Target sequence: MNIEFFLNGNLQRIAITSVQRAFDVLVDQCGIKSLSEICPDSECSNCLILYDGRLVQSYILPAFLLRERHIETIENFTKSKEYGILSAEFDKEGLLSCAYCNNSLMLVAIHLIQRSLSPSWHEISDILASLHCSHIDPRAFADALSKVIQQLPIARKTP

Starting nanobody (VHH): QVQLQESGGGLVQAGGSLRLSCTASGRTFSILTMGWFRQAPGKDREFVAAINLSIGNTDNAGSVKGRFTISRDNAKNTVYLQMNSLKPEDTAVYYCAARPGSYIIFVFDFAYWGQGTQVTVSS

Here is the predicted structure of the unmutated complex.
């Protein structure tokens, strides 16, 4: 089966099988490196993507559901000034201690800020509780996120 | 590969209402976010509102929050800007814009732009 989808703003045309997961396609056929070192069989099995703007575990998502969707991985964000601010604050607070979870944790933070400049404690707590990593301190995450939001310029200027 | 056409601008009295439309054509499945920007004479273009075409969540600039509502009709490939309680400060050229990504707070890279429609609010 041939499918088309957008990956980080670029059109992909990929041949898939009925048993493939989105993770398999993104790693093996699209060369997404942020996911390639994180296997679903690891102790920290968080392989998050944005699926039309929603957080989804890529190893659960069947590959055929990528069809005509907009997929964003952490690579879409890593070159921005705003990512640099987020990364520096999270590193300062010790949140980037697990190589297997770091990219998914950053994507969670981006997702929360994208939806609200003042995400609620319940929203943060619920999302972090769904992650497959016990090393994430939700209070430390919330505090760091609040500091990042205070440092962000209003990033709604046009070119 | 996406073309955007605005309509619905015009002259309106302060306190009045106006509804802008923007219709997308071409490779419309390539876009995930549509929005509105405005530019008053001698000023920088500023963000007004945006909508995620798939999940329907919206975002508005603080200056228009509570007065302007963005909505969509995916069957028509059209987004609307309902502008209520209009003020003379709202006078500007309004531009429709679109991009393939969902990320609107960190990066303001809209790939496609309409020609603009004039909105004039008289006192």
């Amino acid at each position: 089966m041939n499918i088309e989808f957008f990956l980080n703003g670029n059109l992909q045309r990929i041949a898939i099988t009925s048993v493939q997961r989105a993770f398999d396609v993104l790693v093996d056929q699209c060369g997404i490196k942020s996911l390639s070192e994180i296997c679903p069989d690891s102790e920290c099995s968080n392989c998050l993507i944005l699926y039309d703007g929603r957080l989804v575990q890529s190893y659960i998502l069947p590959a055929f559901l990528l069809r005509e969707r907009h997929i964003e991985t952490i690579e879409n964000f890593t070159k921005s000034k705003e990512y640099g601010i987020l990364s520096a604050e999270f590193d300062k607070e010790g949140l980037l201690s697990c190589a297997y979870c770091n990219n998914s944790l950053m994507l969670v933070a981006i997702h929360l800020i994208q939806r609200s400049l003042s995400p609620s404690w319940h929203e943060i707590s619920d999302i972090l509780a769904s992650l497959h990593c016990s090393h994430i301190d939700p209070r430390a995450f919330a505090d760091a996120l609040s500091k990042v939001i205070q440092q962000l310029p209003i990033a709604r200027k046009t070119p | 590969q996406v073309q955007l056409q605005e309509s619905g601008g015009g002259l309106v009295q302060a306190g009045g209402s106006l509804r802008l439309s923007c219709t997308a054509s071409g490779r419309t499945f390539s876009i995930l976010t549509m929005g509105w920007f405005r530019q008053a004479p001698g000023k920088d273009r500023e963000f007004v509102a945006a909508i995620n075409l798939s999940i329907g969540n919206t975002d508005n600039a603080g200056s228009v929050k509570g007065r302007f509502t963005i909505s969509r009709d995916n069957a028509k490939n059209t987004v609307y800007l309902q502008m209520n309680s209009l003020k003379p400060e709202d006078t500007a050229v309004y531009y429709c814009a679109a991009r393939p990504g969902s990320y609107i707070i960190f990066v303001f890279d809209f790939a496609y732009w309409g020609q603009g429609t004039q909105v004039t609010v008289s006192s």

The target was the small FeS subunit of nicotinate dehydrogenase from Spirochaetota, or possibly one domain of it. On one side of the site, the binder's CDR1 and CDR2 met strand and loop residues, including target Phe6, Asp52, Arg54 and His70. On the other, CDR3 reached a helical patch around target Phe77, Glu82, Ile110, Ile113 and Gln114. Numbering is sequential along each chain, not Kabat or IMGT. All structures and outcomes here were computed, with no experimental check.

Trial 1 paired L32H with Y103R, and predicted binding was greatly impaired. Binder Leu32 had rested against target Asp52 and His70, and binder Tyr103 against target Phe77, Ile110 and Gln114. Both replacements were more polar, but the variant could not be placed reliably, so their contacts were unknown.

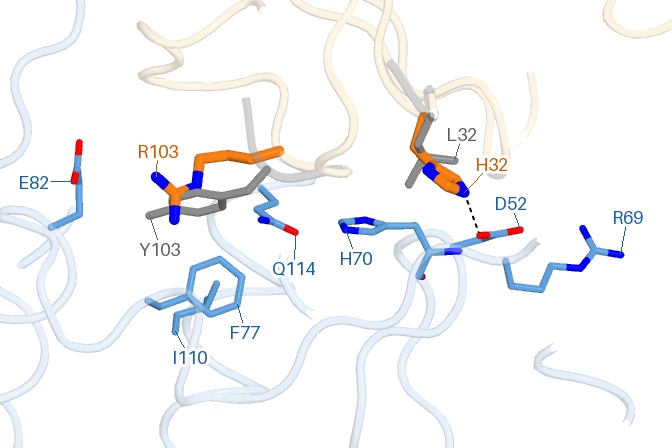
Y103R and L32H near target Asp52, His70, Phe77 and Gln114, with old side chains gray, new ones orange and target residues blue. Here and below, any dashes link polar atoms that lie close in one sampled model; the text goes by what most predictions agree on, which may be fewer bonds.

Trial 2 brought L32Y and F108D. Predicted affinity worsened sharply. A bulkier ring replaced binder Leu32, and a short acid replaced binder Phe108, which had leaned on target Arg156 and Lys157. An acid might seem to suit those basic neighbors, but no trustworthy complex emerged to show a pairing.

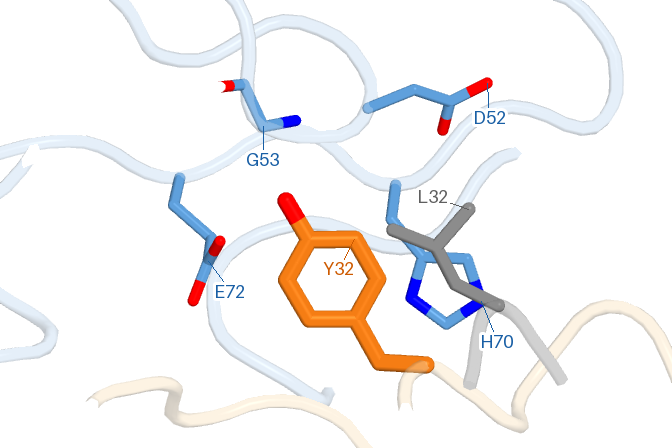
L32Y beside target Asp52, Gly53, His70 and Glu72.

With N52H and S102K in trial 3, predicted affinity went far down. Binder Asn52 had hydrogen-bonded to the backbone of target Asp52, and binder Ser102 to target Glu72 and Gln114. Larger side chains may not have fitted these close polar contacts, though the binding arrangement was too uncertain to tell.

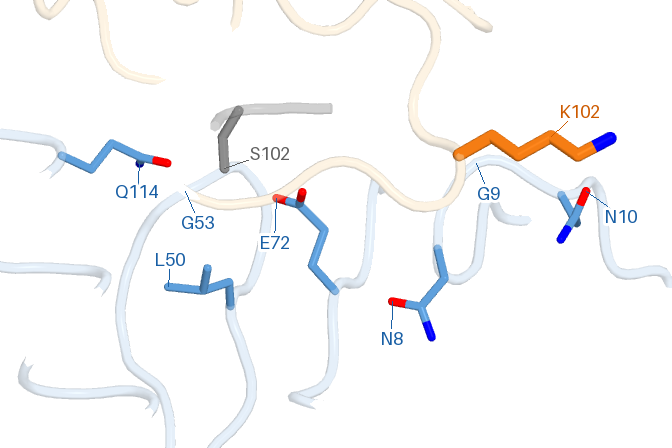
S102K near target Glu72 and Gln114, with the variant overlaid on the earlier pose.

Trial 4 made L32K and G101Q, and the modelled grip was much looser. Binder Gly101 had only grazed target Glu72, while lysine put a charge in place of binder Leu32. Again no dependable pose resulted, and neither substitution could be blamed alone.

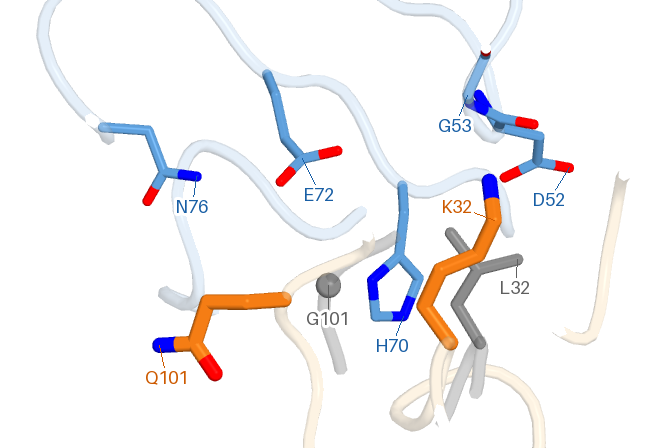
L32K and G101Q near target Asp52, His70, Glu72 and Asn76.

Under R99K and Y103S in trial 5, predicted binding was greatly improved, and the pair became the running best. Binder position 99 made no lasting target contact before or after. At binder position 103, serine traded the tyrosine's packing for a hydrogen bond to target Gln114.

Binder Phe106 now nestled among target Phe77, Glu82, Tyr83, Leu86, Ile110, Ile113 and Gln114, with a backbone hydrogen bond to target Ser80. Removing one ring plausibly let another settle into that patch, though a contribution from R99K could not be excluded.

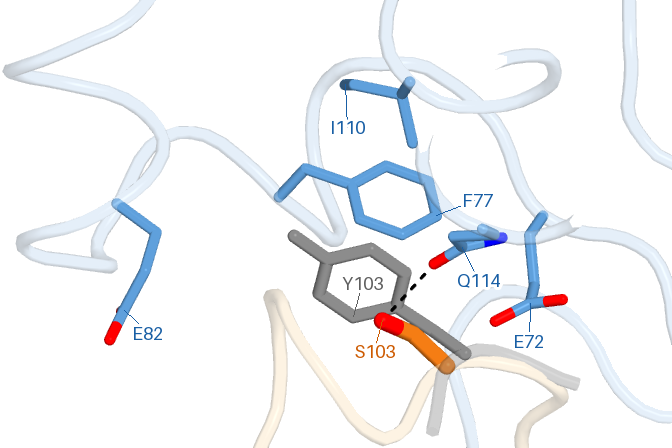
Y103S among target Glu72, Phe77, Glu82, Ile110 and Gln114.

Trial 6 introduced I55L and F106Y. Expected affinity fell steeply. Binder Leu55 kept the contact with target Arg54 and added target Gly53. Binder Tyr106 hydrogen-bonded to target Glu82 but gave up the rest of the patch, suggesting that a hydroxyl was poorly accommodated among those largely nonpolar side chains.

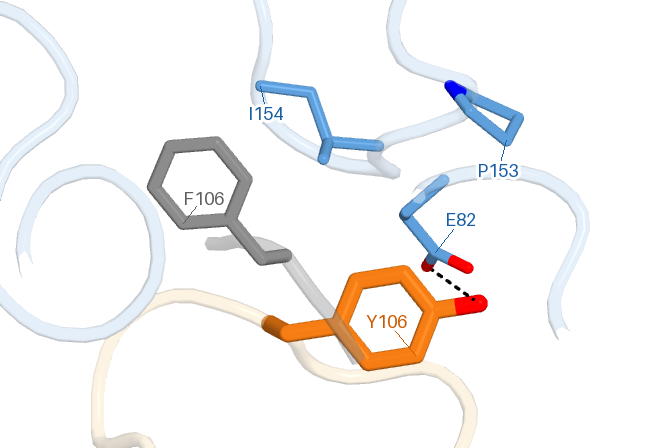
F106Y near target Glu82, Pro153 and Ile154, with the old binder overlaid on the new pose.

Predicted affinity for trial 7's L32I and I105Y variant dropped a long way. Binder Ile32 kept the leucine's partners. Binder Tyr105 still touched target Ile113 but exchanged target Arg156 for Gln114 and Leu117. Binder Ser54 and Ser103 lost hydrogen bonds, and binder Phe106 left target Ile110. Despite new bonds elsewhere, the larger ring may have disturbed the loop's fit.

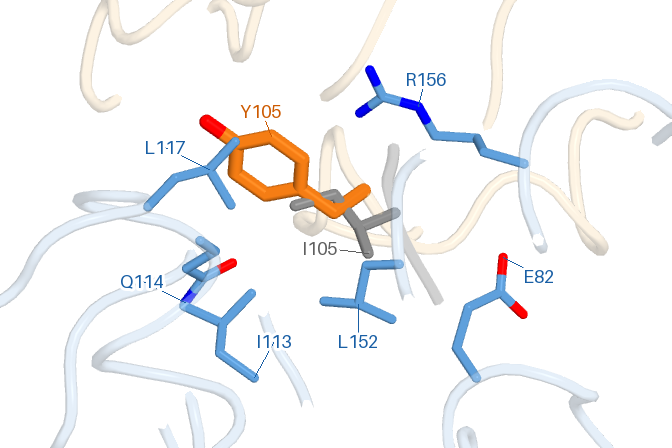
I105Y near target Ile113, Gln114, Leu117 and Arg156.

With I55V and F108R in trial 8, the computed grip was looser. Binder Val55 stayed on target Arg54, although neighboring binder Ser54 lost its hydrogen bond to target Asp52. Binder position 108 swapped packing on target Arg156 for a salt bridge to target Glu82. Such a pairing can be worth little when water competes for both charges.

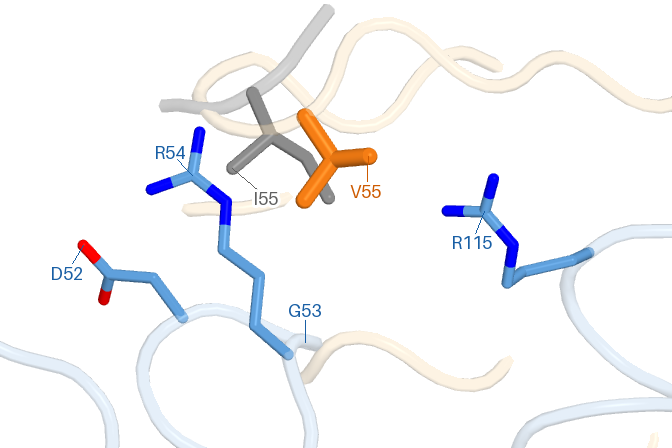
I55V beside target Asp52, Gly53, Arg54 and Arg115.

Under P100Y and F106I in trial 9, predicted binding was badly impaired. Binder Pro100 had touched only target Gly9, whereas tyrosine also reached target Phe6, His70 and Glu72 and made hydrogen bonds to the target backbone. But the binder shifted, and its Ile106 merely brushed target Glu82. The new contacts apparently could not compensate for vacating the helical patch.

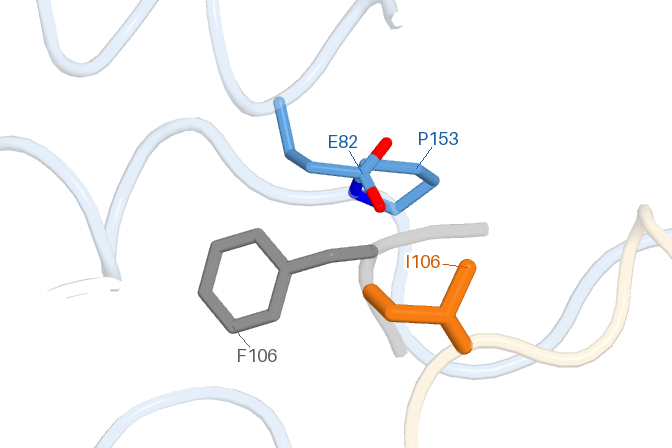
F106I near target Glu82 and Pro153, with the old binder overlaid on the new pose.

Trial 10 combined F106L and F108Y. Predicted affinity declined. Binder Leu106 retained only target Glu82, binder Tyr108 lay on target Ser80 instead of Arg156, and binder Val107 lost target Asn76 and Phe77. Hydrophobicity alone seemed insufficient at position 106, where phenylalanine's flat shape probably mattered too.

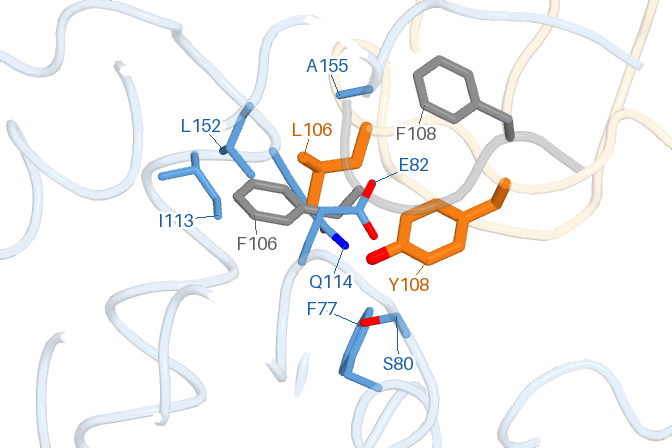
F106L and F108Y near target Phe77, Ser80, Glu82 and Ile113, with the old binder overlaid on the new pose.

For G101A and V107A in trial 11, expected affinity went down sharply. Alanine shortened binder Val107, which had lain against target Asn76 and Phe77, and it may have restricted a backbone bend that binder Gly101 allowed. With no credible pose, both explanations remained guesses.

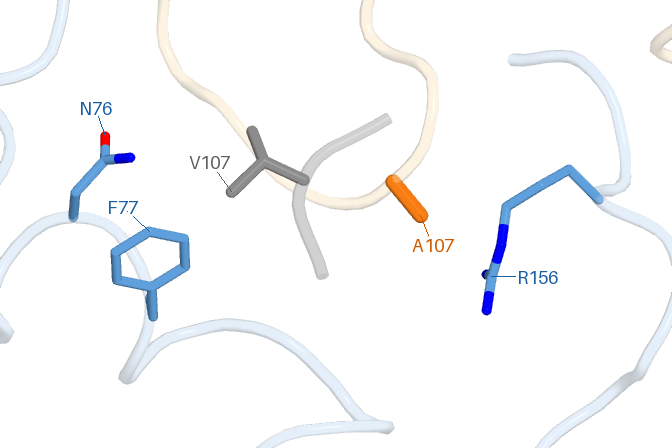
V107A near target Asn76, Phe77 and Arg156, with the variant overlaid on the earlier pose.

Trial 12 made D59Q and P100S, and the modelled grip was tighter, so both were carried into the running best. Binder Asp59 had had no stable partner, while the longer, neutral glutamine hydrogen-bonded to the backbone of target Gln114. Binder Ser100 only skimmed target Phe6, Gly9 and His70, and binder Ile105 moved from target Arg156 to Ile154. The gain could have come from the new bond, a more flexible CDR3, or both.

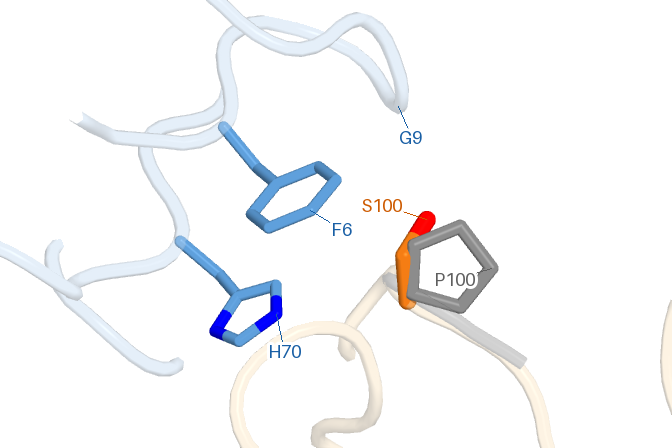
P100S near target Phe6, Gly9 and His70.

Under S103Y and I105K in trial 13, predicted binding was severely impaired. The restored binder Tyr103 covered target Phe77, Glu82, Ile110 and Gln114, while binder Phe106 lost target Phe77, Ser80 and Tyr83, as though the rings competed. Binder Lys105 also abandoned the isoleucine's nonpolar partners, target Ile113 and Ile154, for target Ser80.

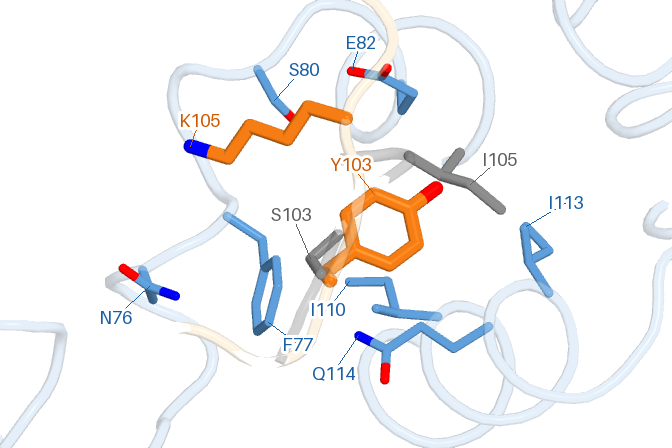
I105K and S103Y near target Phe77, Ser80, Ile110, Ile113 and Gln114.

Trial 14 applied two reversions, Q59D and S103Y. Computed affinity worsened greatly. Binder Asp59 traded the bond to target Gln114 for a salt bridge to target Arg156. Binder Tyr103 packed broadly and hydrogen-bonded to target His111, while binder Ile105 lost target Ile154. This reinforced the case for serine at 103 without isolating it, and showed that new contacts need not mean a better prediction.

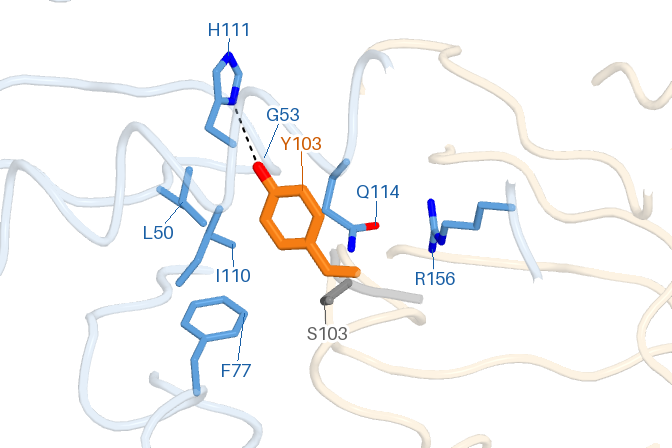
S103Y among target Leu50, Phe77, Ile110, His111 and Gln114.

With S100H and V107M in trial 15, predicted affinity went down. Binder His100 made the same glancing contacts as serine, and binder Met107 kept target Asn76 and Phe77. The contacts did not explain the decline.

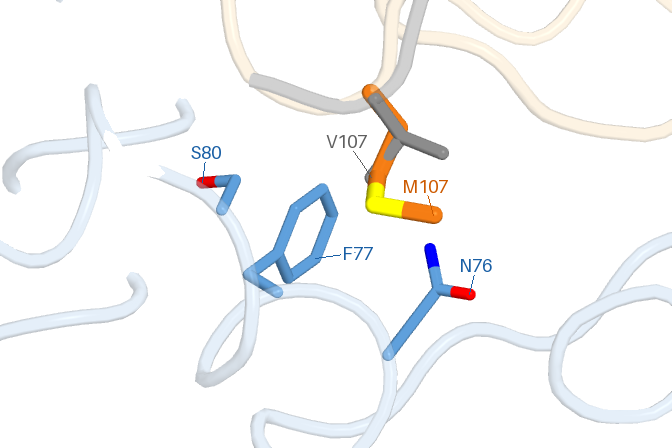
V107M beside target Asn76, Phe77 and Ser80.

With I31V and I55V in trial 16, the predicted grip was about as tight as before, and neither was kept. Binder position 31 still grazed target His70, and binder position 55 still rested on target Arg54, so each methyl group seemed dispensable. In hindsight, that made F108R the likelier liability in trial 8.

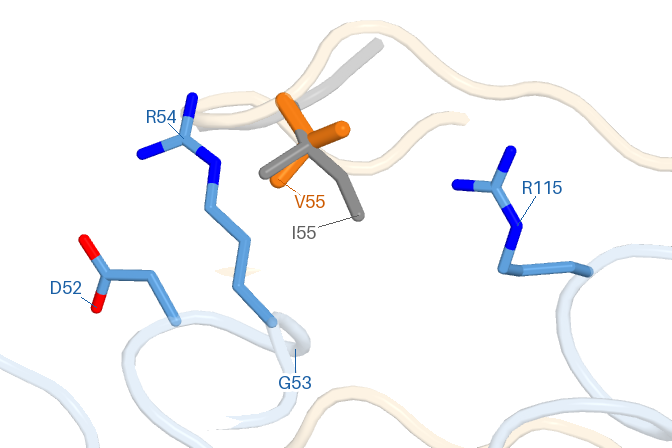
I55V near target Asp52, Gly53 and Arg54.

Under F29T and I31V in trial 17, predicted binding was impaired. Binder Thr29 kept the backbone hydrogen bond to target His70 but lost the ring's packing on target Phe6 and Glu68. Binder Gln59, Ser103 and Phe106 also lost hydrogen bonds. Since I31V had been tolerated in trial 16, removing the ring was the more probable cause.

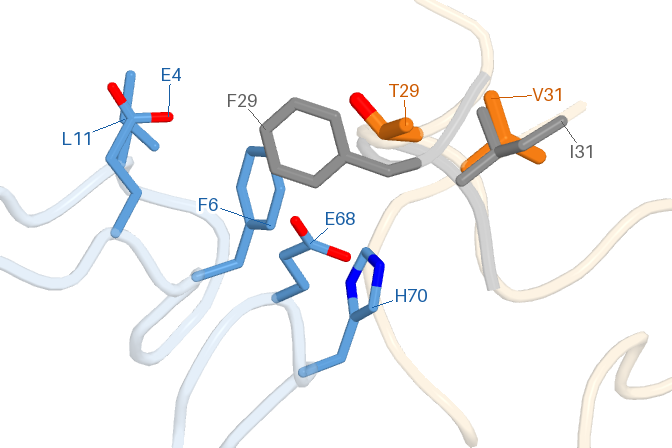
F29T and I31V near target Phe6, Leu11, Glu68 and His70.

The best design overall came from trial 12 and carried D59Q, R99K, P100S and Y103S. It was predicted to bind far better than the start, with a confidently modelled interface.

Its sequence: QVQLQESGGGLVQAGGSLRLSCTASGRTFSILTMGWFRQAPGKDREFVAAINLSIGNTQNAGSVKGRFTISRDNAKNTVYLQMNSLKPEDTAVYYCAAKSGSSIIFVFDFAYWGQGTQVTVSS

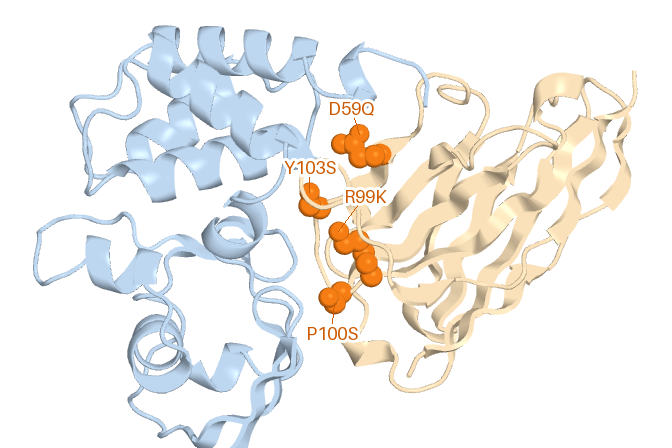
The whole final complex, target pale blue and binder pale orange, with side chains that differ from the start as orange spheres.

For this target, the predictions favor phenylalanine at binder position 106, filling the patch around target Phe77, Tyr83, Leu86, Ile110 and Ile113. Around it in the binder, they favor a small serine at 103, branched nonpolar residues at 105 and 107, and Gly101 left intact. Binder Gln59, Ser102 and Ser103 supplied neutral hydrogen bonds to target Gln114, with Ser102 also reaching target Glu72.

On the other side, they favor binder Phe29 against target Phe6, binder Leu32 against target Asp52 and His70, and binder Asn52 and Ser54 bonding to target Asp52. Binder positions 31 and 55 tolerated valine.

They argue against bulk at binder position 103, replacing Phe106 with tyrosine or an aliphatic residue, and trading nonpolar packing for charge at 32, 105 or 108. Every substitution came in a pair, so these single-position preferences remain inferences.